The site on the archaeal ribonuclease VapC poses a mixed chemical problem. Nonpolar side chains from helices and strands lie beside loops that carry charges and exposed backbone groups. A binder must cover the former while replacing the hydrogen bonds that the latter would otherwise make with water. Here the binder is a nanobody. All structures and binding effects are model predictions, and experiments might show something different.

Target sequence: MVYVEGLRGLCLDTDILVDYLRGPSEVVMSLFRLALDKDVMLSTTVINAFEVWLGVFLAPEPDRISKPTEEFLNSLVILDLDYEAAKEAGRLMATLRRKGTVIDVRDLLAGCIAKRYGLPMVTRNLRHYLRIDGLRVLPPEVALESLEKL

Starting nanobody: QVQLVETGGGLVQAGGSLRLSCAASGSPLSIYIMGWFRQAPGKEREFVATIGRNGGWTYYADSVKGRFTISRDNGKNMVYLQMHSLKPEDTAIYYCAANAKNLNLRPENADYWGQGTQVTVSS

Numbering runs sequentially along each chain and follows no antibody scheme. At the outset, the nanobody's CDR2 loop gathers around target D39 and M41, while CDR3 reaches from target F32 and L36 to the stretch from N74 to V77. Each mutation is made in the baseline, the best nanobody so far.

## Variant 1: Y59->A

Y59, in CDR2, rests against target M41, V77 and L79. Following Y59->A, the complex is predicted to show severely impaired binding, and the starting design remains the baseline. No reliable binding geometry emerges. A methyl group probably cannot cover the nonpolar strand surface that the aromatic ring spans.

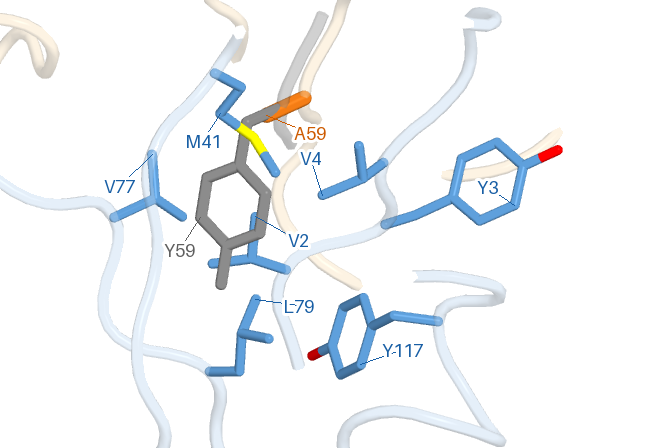
Y59->A near target M41, V77 and L79, with the old side chain gray, the new one orange and target residues blue. Only one of the repeated predictions is pictured each time, with dashes for its possible hydrogen bonds; the description keeps to bonds found in a majority of the models.

## Variant 2: G52->A

G52, also in CDR2, only grazes target D39. Between the baseline and the G52->A variant, the better predicted binder is the baseline, by far. The variant cannot be placed on the target with confidence. Glycine may supply space or a backbone conformation that the following residues need to surround target D39.

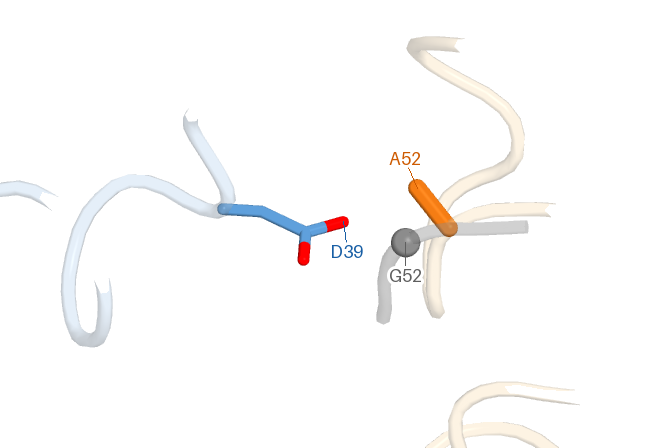
G52->A beside target D39.

## Variant 3: G52->N

The same glycine, at the fringe of target D39, now becomes a polar amide. The predicted call for G52->N is binding greatly weakened relative to the baseline, so glycine stays. Again the bound arrangement is uncertain. Since a methyl and an amide both fare badly, the likely difficulty is having a side chain here at all.

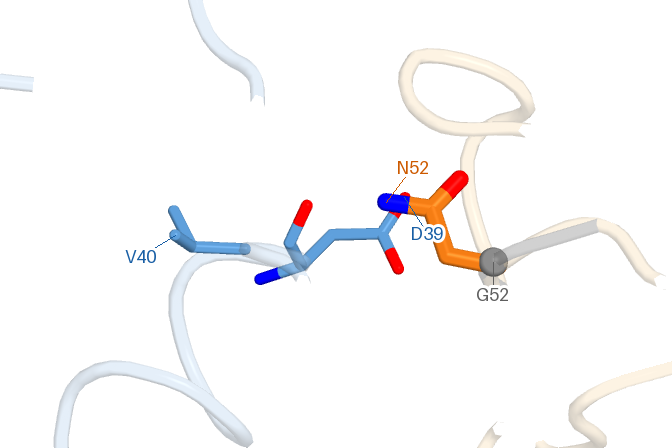
G52->N, laid onto the earlier design's pose, with target D39 and V40.

## Variant 4: R106->Q

R106, in CDR3, lies against target N74 and hydrogen bonds to the backbone of target N74 and L76. After R106->Q, modelled binding is essentially unchanged, and the baseline is kept. Glutamine still touches target N74 but makes neither bond, and binder G56 loses its bond to target R8. These bonds seem to bring little net gain, perhaps because water competes for the same groups.

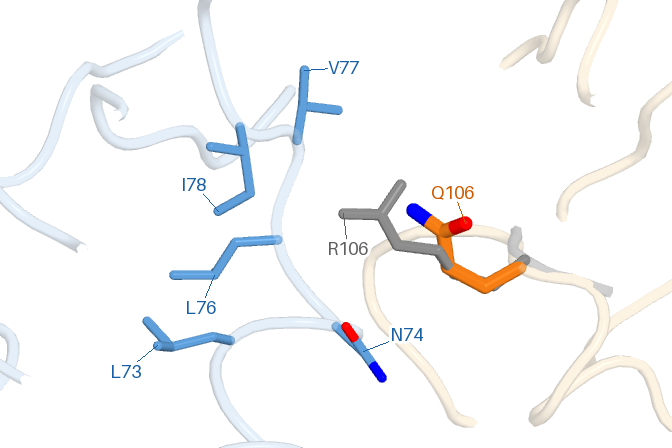
R106->Q with target L73, N74 and L76.

## Variant 5: W57->Y

W57, in CDR2, hydrogen bonds to target D39 and lies across target D39, V40 and M41. Of the baseline and the W57->Y variant, the baseline is expected to bind better. Tyrosine touches the same residues without the hydrogen bond. CDR3 also adjusts: L103 leaves target L36 and L42, and N104 trades its backbone bond with target S75 for contacts with target N74. The indole apparently combines a broad face with a donor positioned in a way that tyrosine cannot copy.

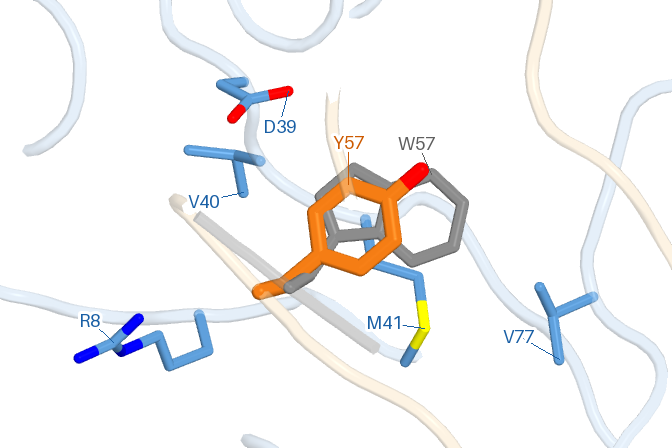
W57->Y with target D39, V40 and M41.

## Variant 6: N54->W

N54, in CDR2, bonds to target D39 through its backbone. With N54->W, the complex shows impaired binding in the model, and the mutation is dropped. Tryptophan keeps that bond and adds packing against target D39, but binder G56 loses its bond to target R8. The rigid ring may disturb the loop by more than its added contact repays.

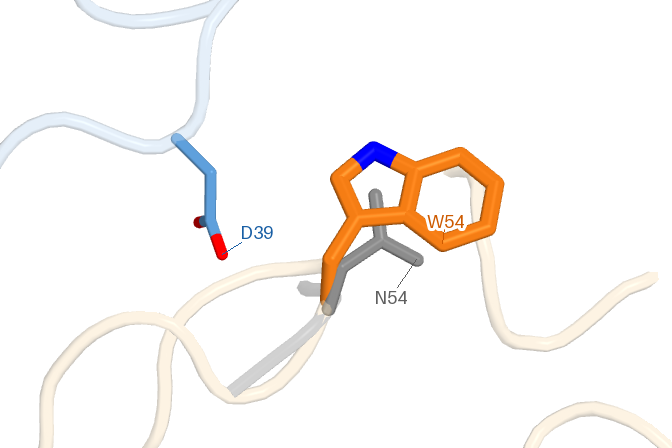
N54->W beside target D39.

## Variant 7: K101->F

K101, in CDR3, makes only glancing contact with target L36. Compared with the K101->F variant, the baseline is the better predicted binder. Phenylalanine engages target L36 no more closely, although binder N104 gains contact with target S75. The contacts do not explain the decline.

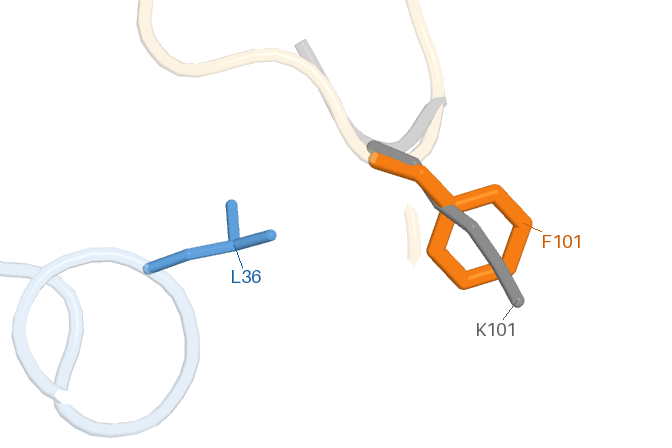
K101->F near target L36.

## Variant 8: N104->T

N104, in CDR3, pairs backbone to backbone with target S75, bonds to the backbone of target L76, and touches target L76 and V77. For N104->T, the computed verdict is weaker binding than the baseline, which stands. Threonine preserves the packing but loses the hydrogen bonds. Its branch next to the main chain may hinder the close approach that backbone pairing needs.

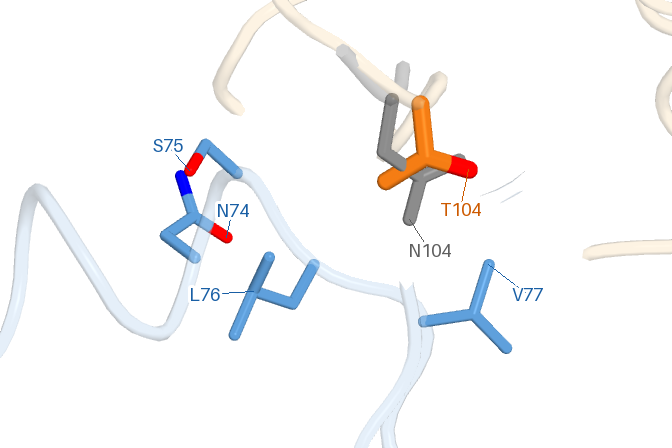
N104->T with target S75, L76 and V77.

## Variant 9: N109->Y

N109, later in CDR3, just brushes target N74. Following N109->Y, predicted binding is impaired, and asparagine is retained. Tyrosine settles against target N74, binder R106 gains a bond to that residue, and binder L105 reaches target V77. However, the backbone bonds from binder G55, G56 and N104 to target D39, R8 and S75, respectively, disappear. Accommodating the ring seems to cost alignment in both loops.

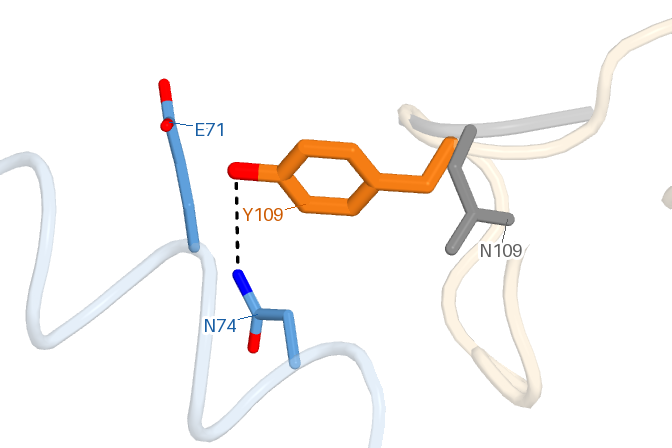
N109->Y with target E71 and N74.

## Variant 10: L103->F

L103, in CDR3, sits in a nonpolar patch formed by target F32, L36 and L42. Between the baseline and the L103->F variant, the far better predicted binder is the variant, which becomes the baseline. Phenylalanine keeps those partners, reaches target A35 and L76, and pairs its backbone with that of target S75. Binder N104 gives up target L76, and binder Y59 gives up target L79. The larger ring probably fills the patch more completely while seating the main chain for hydrogen bonding, outweighing those losses.

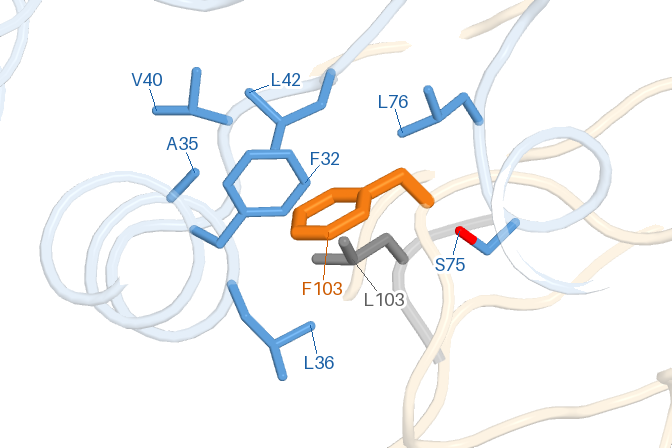
L103->F among target F32, A35, L36, L42, S75 and L76.

## Variant 11: N54->R

In the baseline carrying F103, N54 still offers its backbone to target D39. The predicted call for N54->R is binding about level with the baseline, so the mutation is not carried forward. Arginine keeps the bond, leans on target D39 and bonds to the backbone of target D37. Unlike tryptophan, this flexible chain appears to fit, but the cost of ordering it may cancel its added contacts.

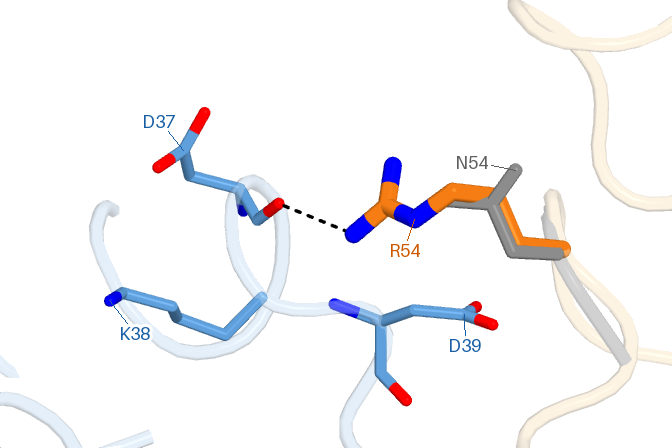
N54->R with target D37, K38 and D39.

## Variant 12: N109->D

In the present baseline, N109 hydrogen bonds to the backbone of target N74. After N109->D, modelled binding is severely impaired, and the baseline holds. No dependable pose is available to show why. Aspartate is close to asparagine in shape but lacks its side-chain donor, and might bring a negative charge up against a backbone carbonyl. Together with the tyrosine result, this suggests a preference for a small neutral amide.

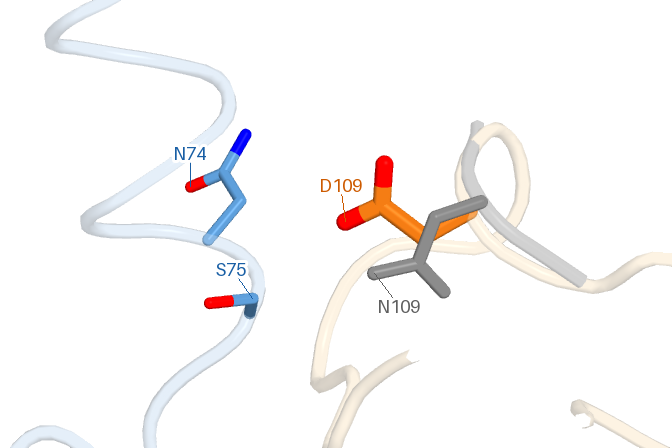
N109->D, laid onto the earlier design's pose, with target N74 and S75.

## Variant 13: T58->V

T58, in CDR2, has only a marginal contact with target Y3. Of the baseline and the T58->V variant, neither is predicted to bind appreciably better, and threonine stays. Valine makes no persistent contact with the target. Exchanging a hydroxyl for a methyl probably matters little because this side chain is peripheral, despite its closely engaged neighbors.

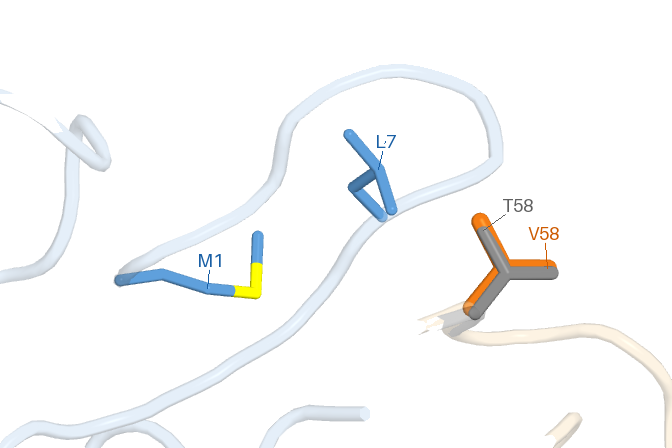
T58->V with target M1 and L7.

## Variant 14: R53->N

R53, in CDR2, lies against target L36 and bonds through its backbone to target D39. For R53->N, the computed verdict is binding much weaker than the baseline, so arginine is kept. The backbone bond survives, but contact with target L36 is lost. New packing by binder N54 on target D39 and binder Y59 on target L79 does not compensate. Arginine's long chain likely covers the leucine, and its charge may also suit this acidic neighborhood.

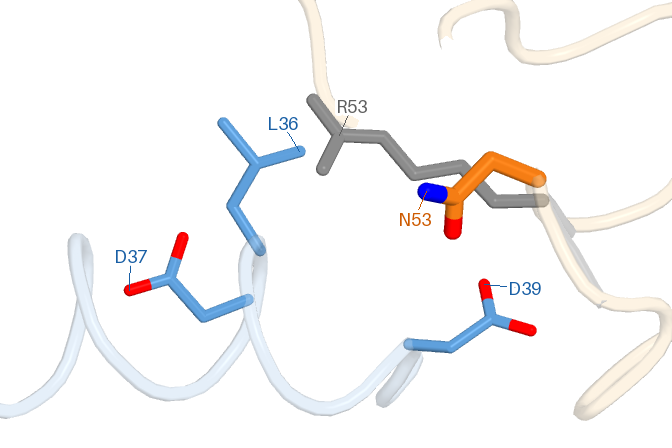
R53->N with target L36, D37 and D39.

## Variant 15: R106->P

R106 now touches target N74 and bonds to the backbone of target L76. With R106->P, the complex is expected to bind far more weakly, and the mutation is discarded. Proline still meets target N74, but the nanobody shifts, and its F103 loses target A35 and L36 along with the backbone bond to target S75. Since glutamine is tolerated in the earlier baseline, proline's constraint on the loop is a likelier cause than the missing arginine.

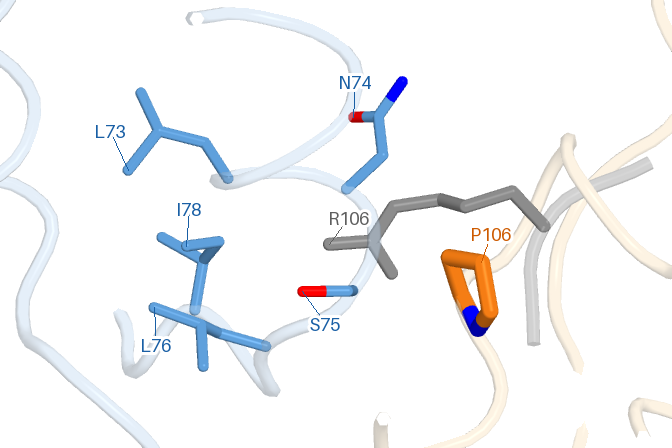
R106->P with target N74, S75 and L76.

## Variant 16: G56->R

G56, in CDR2, uses its backbone to bond with target R8 and D39. Set against the baseline, the G56->R variant is the better predicted binder, and R56 joins F103 in the new baseline. The existing bonds persist, while arginine lies against target D39 and bonds to the backbone of target L7, K38 and D39. Its guanidinium group is well suited to exposed carbonyls, which apparently outweighs repulsion from nearby target R8.

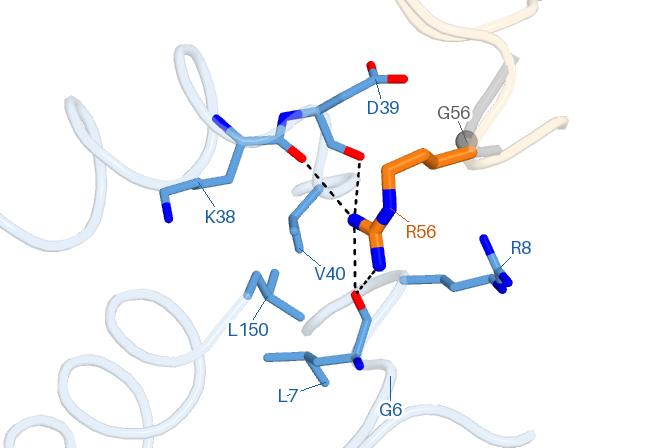
G56->R among target L7, R8, K38 and D39.

## Variant 17: N104->Q

With F103 and R56 in place, binder N104 pairs with the backbone of target S75 and touches target V77. The predicted call for N104->Q is binding improved relative to the baseline, and the mutation is adopted. Glutamine keeps both contacts and adds packing against target L76. Its extra methylene probably gives reach without the branching near the backbone that threonine brings.

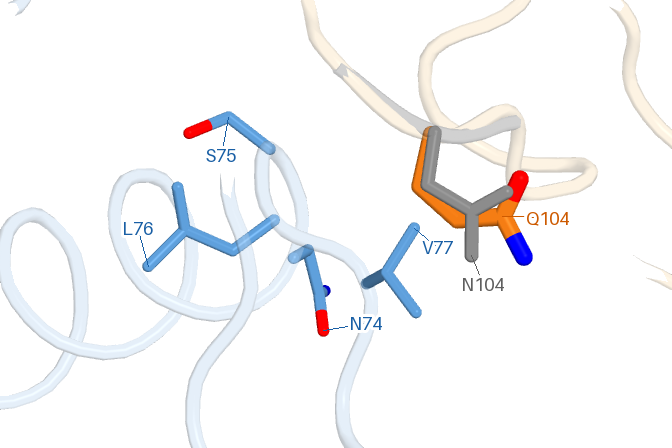
N104->Q with target S75, L76 and V77.

## The resulting design

The best design overall carries G56->R/L103->F/N104->Q. It is predicted to bind far better than the starting nanobody, and its interface is modelled with confidence.

Final nanobody: QVQLVETGGGLVQAGGSLRLSCAASGSPLSIYIMGWFRQAPGKEREFVATIGRNGRWTYYADSVKGRFTISRDNGKNMVYLQMHSLKPEDTAIYYCAANAKNFQLRPENADYWGQGTQVTVSS

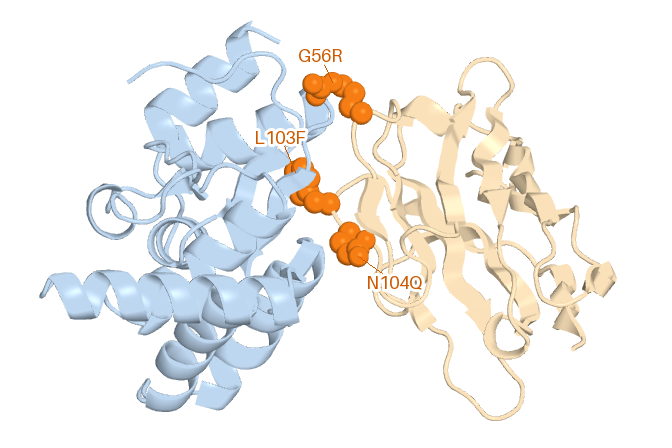
The final complex, with the target pale blue, the binder pale orange and the side chains that differ from the start as orange spheres.

## What the target favors

In CDR2, the predictions favor a loop whose backbone, from binder position 53 to 56, surrounds target D39, with glycine preserved at 52. Arginine at 53 covers target L36, and arginine at 56 reaches exposed target backbone. Tryptophan at 57 supplies both packing and a donor, while tyrosine at 59 covers the nonpolar strand around target V77 and L79.

In CDR3, they favor an aromatic ring at binder position 103 for the patch around target L36 and L42, an unbranched amide at 104, preferably glutamine, and backbone pairing from both to target S75. Asparagine at 109 suits the backbone of target N74.

The binder has some latitude, since arginine at 54, valine at 58 and glutamine at 106 each leave predicted binding about the same. The predictions argue against side chains at 52, shortening at 53 or 59, tyrosine at 57, threonine at 104, proline at 106, aspartate at 109, and aromatic rings at 54, 101 or 109. Added bulk tends to be favored where it fills the nonpolar patch or reaches unmet backbone groups while leaving the loops' own backbone bonds to the target intact.